The binder covers a largely hydrophobic β-sheet face and its neighbouring loops on a PAS domain-containing protein from the Parcubacteria group.

Target sequence: MPYRKPVPKKQLLKYLKEIKLLASGFDLLSDHVIITDSNANIMYANGAAERSTGFRVKEMIGKNPGDLWGGKMSPSFYRKMWRVIKTKKKPFVGSVRNLKKDGTAYWQKLCIVPVLDDKSGLKYFLGIEPKINGEENQNASGGD

Starting binder: MSELKEALKLLAKLIKEAPEEKQVEVLEFAAKMIAEIFEGVLNGKAKKAVKKVKKKVKKELKKL

Structure prediction before any mutation:
């Protein structure tokens, strides 16, 4: 299990203030949006992410999605995912099983994009979980 | 923050209008644009970042 250094609380609180300024803007994207550092510690989540997962943004900041709604797939799934996004530095697209804060399971399409610096070093990961077209939000709330 | 709203509406349009065979490419592009805005906010250059993103999204829409 890789060691993940905690982000200092003061730095997280600074990000939360600036992220709140962005939150209403990114809510125009109906899609669940997460940004993490290169160790998958959450630095930003939009309002759609709160609605889809049941966690508040304050509960997310500094945590790994796999310790919250994610991490519910096989270890081989995550080895392939990390090989693609961290080693190959390519986008990963897949279907994942998530668990809301209240314990409700749901399937979700996930796109993770590595964001690189000028020297091709990993800077951020950005996760988008696109809103399923049509009535899926209503059907998902219905327990399917 | 009318510039941010406009840029994000254009991104949403791009995602919605992309044909199935381009959906992964478009999602990758959208993620890069969101990251660019996020970087701008962290560096105190949000207005510049949003303006640049808006231009890039408009160009990408024309390719559809």
């Amino acid at each position: 299990m890789p060691y993940r250094k905690p982000v200092p609380k003061k730095q997280l609180l600074k990000y939360l203030k600036e992220i709140k300024l962005l939150a209403s803007g990114f809510d125009l994207l109906s899609d669940h949006v997460i940004i993490t550092d290169s160790n998958a510690n959450i630095m930003y989540a939009n309002g759609a992410a709160e609605r889809s997962t049941g966690f508040r943004v304050k509960e997310m900041i500094g945590k790994n999605p796999g310790d919250l709604w994610g991490g519910k797939m096989s270890p081989s799934f995550y080895r392939k995912m990390w090989r693609v996004i961290k080693t190959k530095k390519k986008p990963f697209v897949g279907s994942v099983r998530n668990l809301k804060k209240d314990g409700t399971a749901y399937w979700q399409k996930l796109c993770i994009v590595p964001v690189l610096d000028d020297k091709s070093g990993l800077k951020y990961f950005l996760g988008i979980e696109p809103k399923i077209n049509g009535e899926e939000n209503q059907n998902a709330s219905g327990g399917d | 923050m009318s510039e941010l709203k406009e840029a994000l509406k254009l991104l949403a349009k791009l995602i919605k209008e992309a044909p199935e065979e381009k959906q992964v490419e478009v999602l990758e592009f959208a993620a890069k644009m969101i990251a660019e805005i996020f970087e701008g906010v962290l560096n105190g250059k949000a207005k510049k970042a949003v303006k640049k993103v808006k231009k890039k999204v408009k160009k990408e829409l024309k390719k559809l």

The binder's second helix lies across the sheet, meeting target V93, C111, V113, Y124 and L126, while its first helix rests by the target loop holding G25, F26 and L28. Every complex here is a model, and every binding outcome is predicted rather than measured. Each mutant carries edits to the best binder so far, the incumbent, and is compared with it.

What does K5->Y do in the first helix?

Result: Predicted binding is unchanged. Tyrosine leans on target L28 just as lysine does. The binder shifts, gaining some contacts and losing others, and the starting design remains the incumbent.

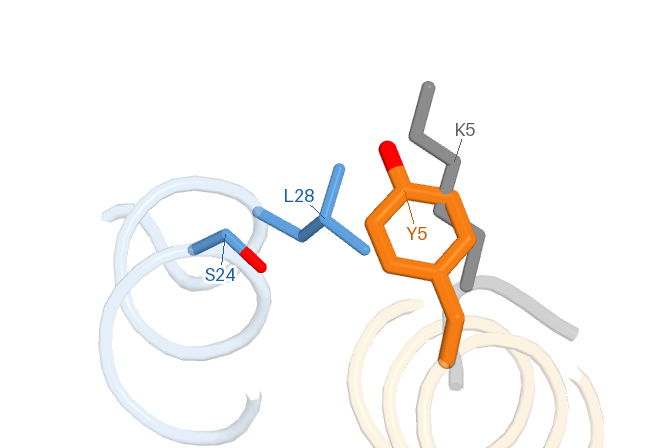
K5->Y beside target S24 and L28, with the old side chain gray, the new one orange and target residues blue. Dashes in these pictures mark polar contacts in a single prediction; the description keeps to bonds found in a majority of the models.

How does F38->H + E39->D fare in the second helix?

Result: The mutant ranks lower. Binder F38 nestles among target I19, I35, M43, Y44 and Y124, while E39 makes a salt bridge to target K123 and a hydrogen bond to target Y124. The mutant cannot be placed reliably, but histidine may be too polar, aspartate too short, or both.

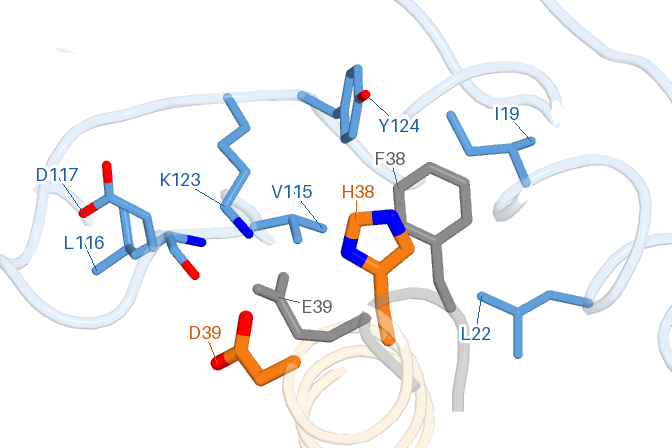
F38->H + E39->D near target I19, L22, K123 and Y124.

What about L8->M + F38->K?

Result: Computed binding goes down. In the incumbent, L8 touches target G25 and F26, and F38 fills a hydrophobic patch. Burying a charge in that patch is a plausible cost, though the new pose is uncertain and methionine may contribute.

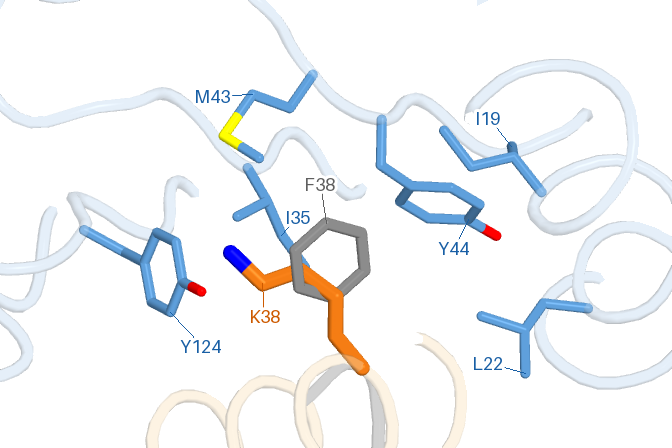
F38->K laid onto the earlier design's pose, among target I19, I35, M43, Y44 and Y124.

Does A35->V make a difference?

Result: The ranking hardly moves. Valine keeps alanine's contact with target V115 and also reaches target Y124, while small changes elsewhere may offset each other.

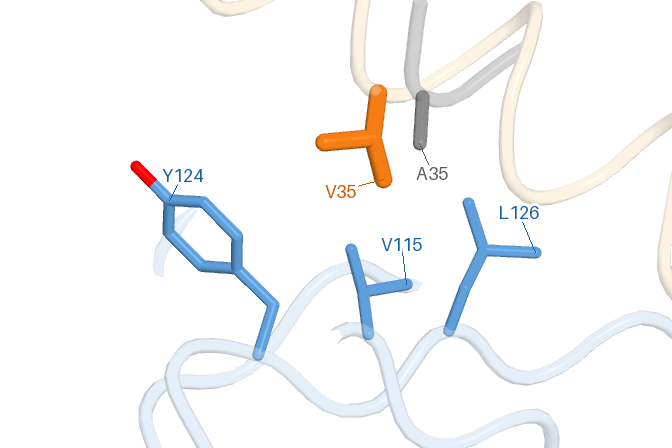
A35->V with target V115, Y124 and L126.

What follows from the isomer swap L42->I?

Result: Predicted binding stays about level. Binder L42 lies against target Y15. Isoleucine's placement is unresolved, so contacts cannot explain the tie.

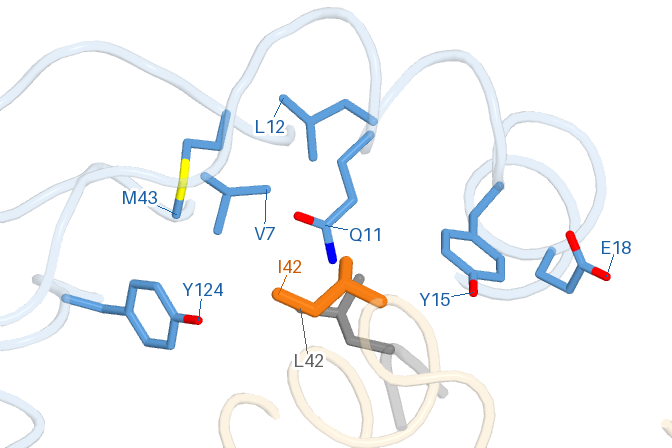
L42->I near target L12, Y15 and E18.

How does E28->I + V41->Y compare?

Result: The pair is predicted to boost binding and becomes the incumbent. Binder position 28 keeps target P91 and trades V113 for V93 and C111, a nonpolar setting that should suit isoleucine. Position 41 keeps target L22 and trades E18 for L21. Either edit could supply the gain.

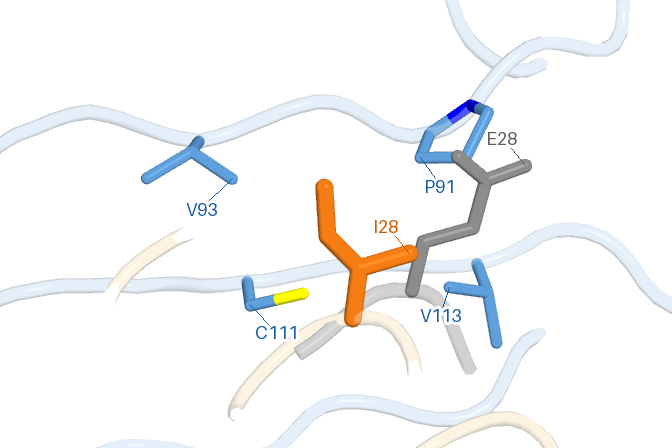
E28->I among target P91, V93, C111 and V113.

On that background, what does K9->I + A35->L do?

Result: Predicted binding is sharply reduced. Binder K9 rests on target L28, and A35 only grazes target V115, Y124 and L126. Leucine may overfill a space that tolerates valine, but without a dependable pose or separate edits, the cause stays open.

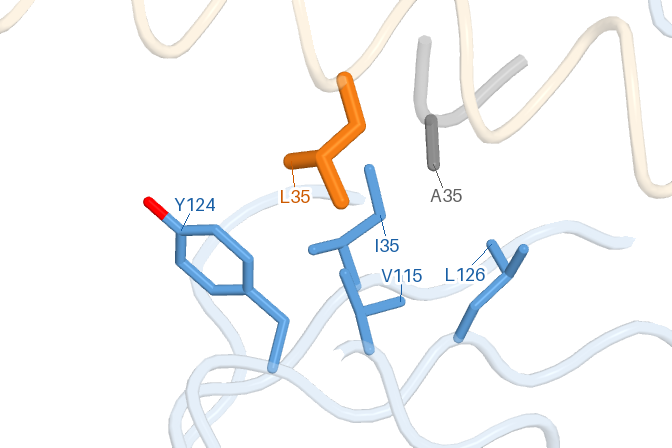
A35->L beside target I35, V115, Y124 and L126.

And L8->K by itself?

Result: This mutant ranks far lower. Leucine contacts target G25 and F26, whereas the lysine version has no trustworthy pose. In this background, lysine may give up nonpolar contact without finding a replacement.

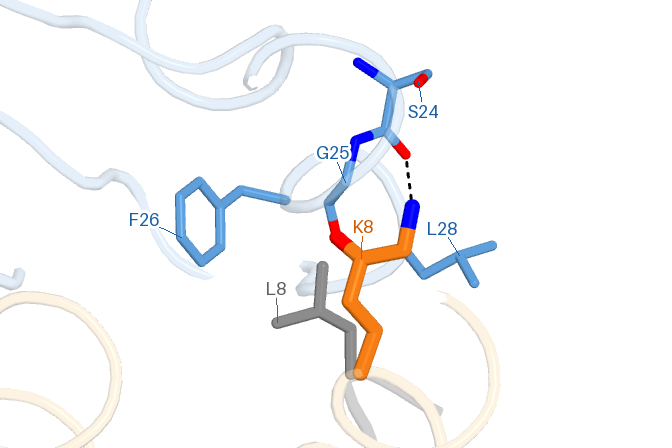
L8->K by target S24, G25, F26 and L28.

What happens with A31->G + Y41->V?

Result: The edits are predicted to weaken binding. Alanine sits against target V113, which glycine merely brushes, and valine touches target E18 in place of tyrosine's partners, L21 and L22. Lost nonpolar contact at either site could matter, as could glycine's tendency to loosen helices.

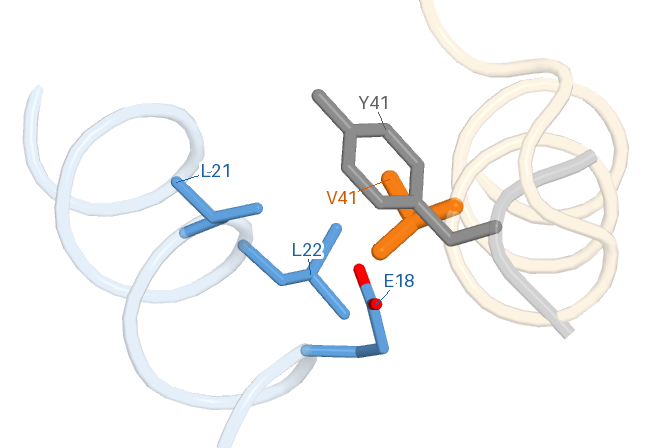
Y41->V with target E18, L21 and L22.

Does I15->T shift the prediction?

Result: Computed binding drops. Binder I15 contacts target D31, and the mutant's contacts are uncertain. Threonine is smaller, more polar and less suited to a helix, any of which might explain the loss.

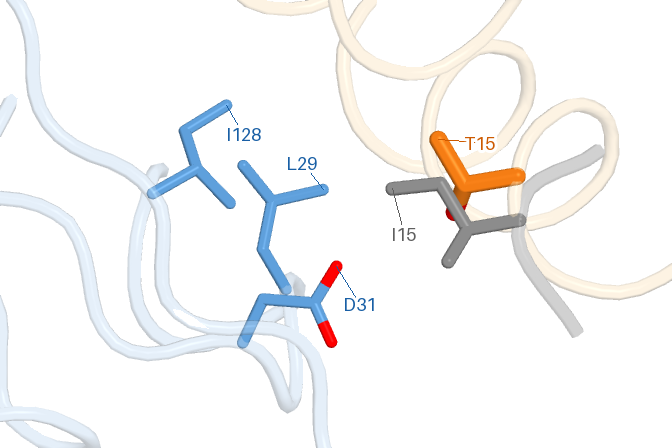
I15->T near target L29, D31 and I128.

Where does L8->Y + F38->I rank?

Result: It roughly ties with the incumbent, which stays. Tyrosine retains target G25 and F26 and adds a hydrogen bond to the backbone of target L22. Isoleucine keeps target L22 but exchanges I35 and Y124 for V115 as the binder shifts. Another hydrophobic residue thus seems acceptable at position 38, at least alongside binder Y8.

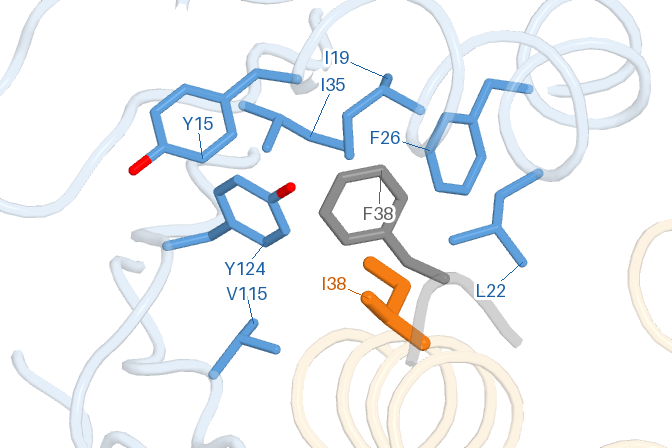
F38->I among target L22, I35, V115 and Y124.

What comes of V24->W + I34->V?

Result: The pair is predicted to diminish binding. Binder V24 touches target V93, and I34 fits among target F26, L29, V33 and L126. No clear pose emerges; tryptophan might crowd its site, or valine might underfill the hydrophobic cluster.

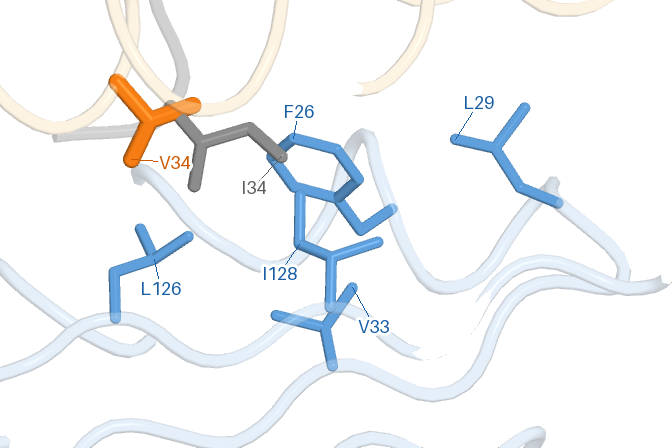
I34->V amid target F26, L29, V33 and L126.

How about K32->Q + L42->V?

Result: Predicted binding is essentially unchanged. Like lysine, glutamine only skims target P91, adding a faint touch on V113, and valine still reaches target Y15. Such similar contacts fit the similar ranking.

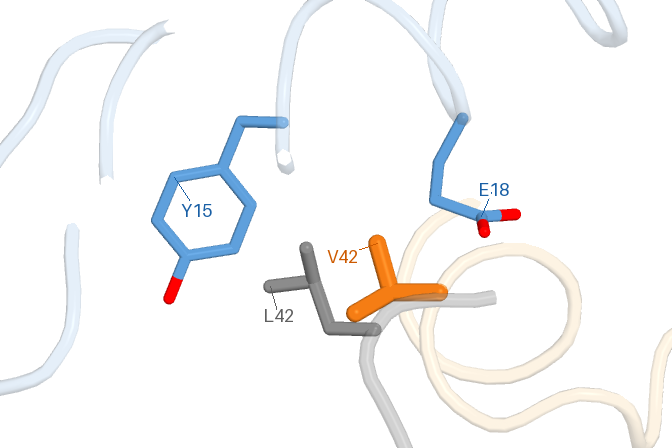
L42->V beside target Y15 and E18.

What is the effect of E39->V?

Result: Computed binding falls steeply. Valine cannot reproduce glutamate's salt bridge to target K123 or its hydrogen bond to target Y124. Although the mutant's pose is unreliable, this single edit suggests that those polar links matter.

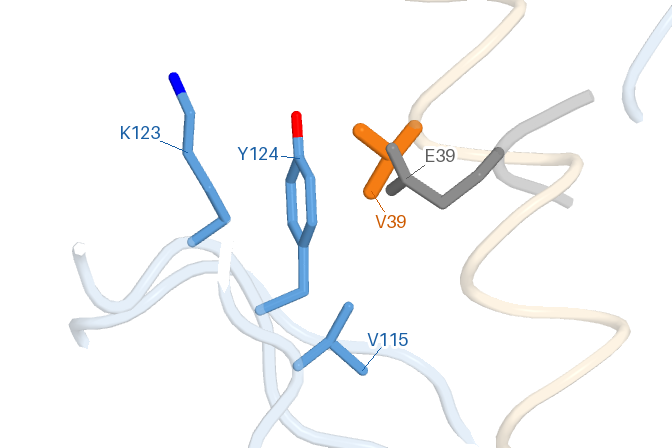
E39->V with target V115, K123 and Y124.

And what of V24->D?

Result: It is predicted to strengthen binding greatly and is carried forward. Aspartate preserves valine's contact with target V93 and adds a salt bridge to target K109. That charge pairing is the likely source of the gain.

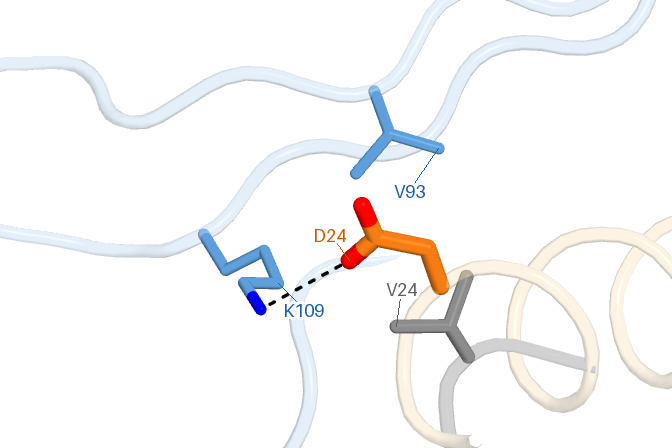
V24->D beside target V93 and K109.

Does L4->R matter, near the binder's N-terminus?

Result: The mutant ranks about the same and is not kept. Arginine settles against target G25, which leucine scarcely reaches, but the closer contact brings no evident benefit.

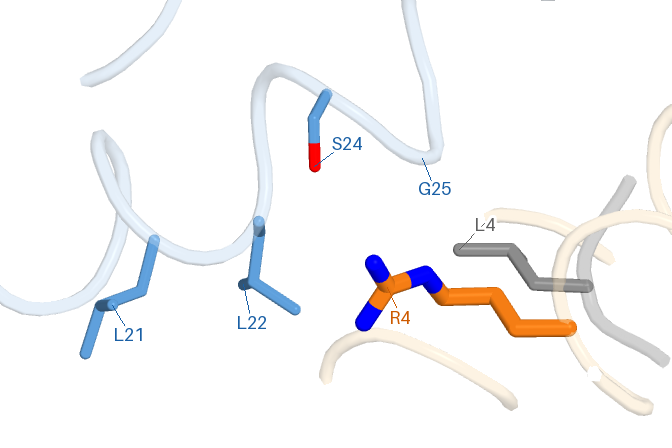
L4->R near target L21, L22, S24 and G25.

How does L8->K + K32->Y fare?

Result: Predicted binding is improved, giving a new incumbent. Binder position 8 moves from target G25 and F26 to D27, L28 and L29. Tyrosine lies against target P91 and V113, which the old lysine only brushes. Elsewhere, binder I15 gains target L29, binder Q23 gains target I132, and binder I34 exchanges target F26 for L28.

Since L8->K alone ranks far lower in an earlier background, context appears decisive. Binder Y32, the inherited D24 or both may support an arrangement that accommodates lysine, but neither new edit can take sole credit.

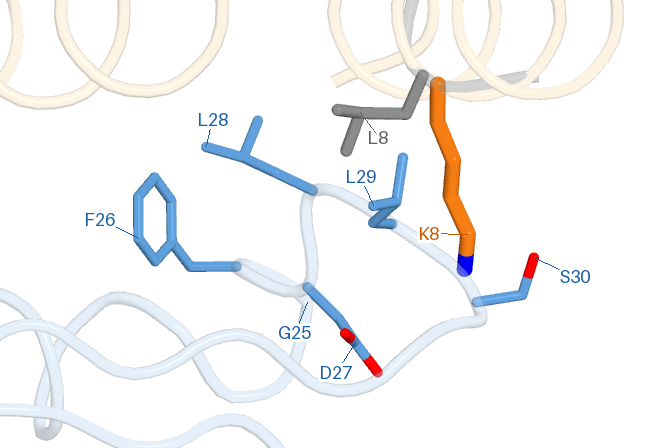
L8->K along target G25, F26, D27, L28, L29 and S30.

What does Q23->D + I37->Y bring?

Result: Predicted binding is greatly reduced. Binder Q23 contacts target I132, and binder I37 contacts target L28. A shorter, charged side chain or a bulky ring may fit these nonpolar partners poorly, but the modelled pose is too uncertain to tell.

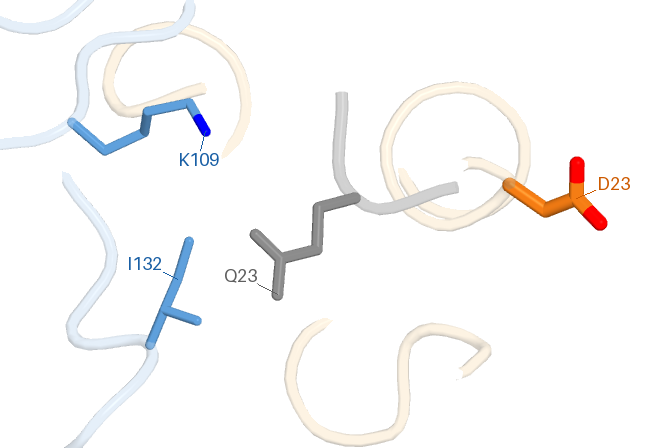
Q23->D laid onto the earlier design's pose, near target K109 and I132.

The best design overall carries L8->K + V24->D + E28->I + K32->Y + V41->Y. It ranks far higher than the start, and its interface is modelled with confidence.

Final binder: MSELKEAKKLLAKLIKEAPEEKQDEVLIFAAYMIAEIFEGYLNGKAKKAVKKVKKKVKKELKKL

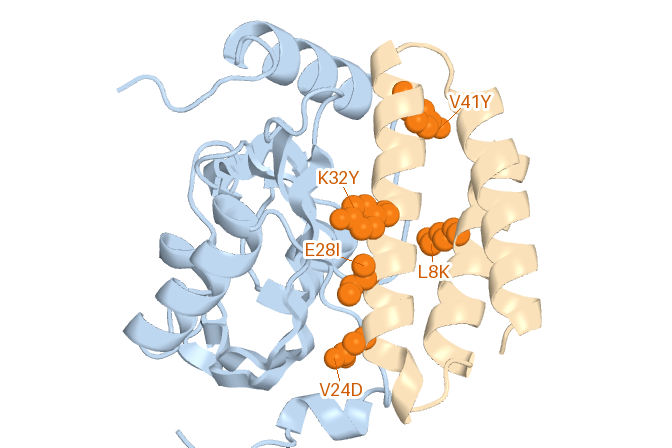
The whole final complex, with the target pale blue, the binder pale orange and side chains that differ from the start as orange spheres.

Against this target, the predictions favor a hydrophobic helix face with an acidic residue toward each end: binder D24 pairs with target K109, and binder E39 with target K123 and Y124. Between them, binder L27, I28, A31 and Y32 cover the surface around target P91, V93, C111 and V113, while binder I34 and F38 supply nonpolar bulk near target V33, I35, Y124 and L126. The target loop from F26 to L29 is met by binder L4, I15, I37 and aromatic Y41, along with K8, whose lysine is favored only in the design that also has D24 and Y32.

The predictions tolerate some variation at binder positions 4, 5 and 42, but argue against valine at 39 and threonine at 15. With less certainty, because the edits come in pairs, they also disfavor polar or charged residues at 38, aspartate at 23 or 39, smaller side chains at 31, 34 or 41, and large replacements at 24, 35 or 37.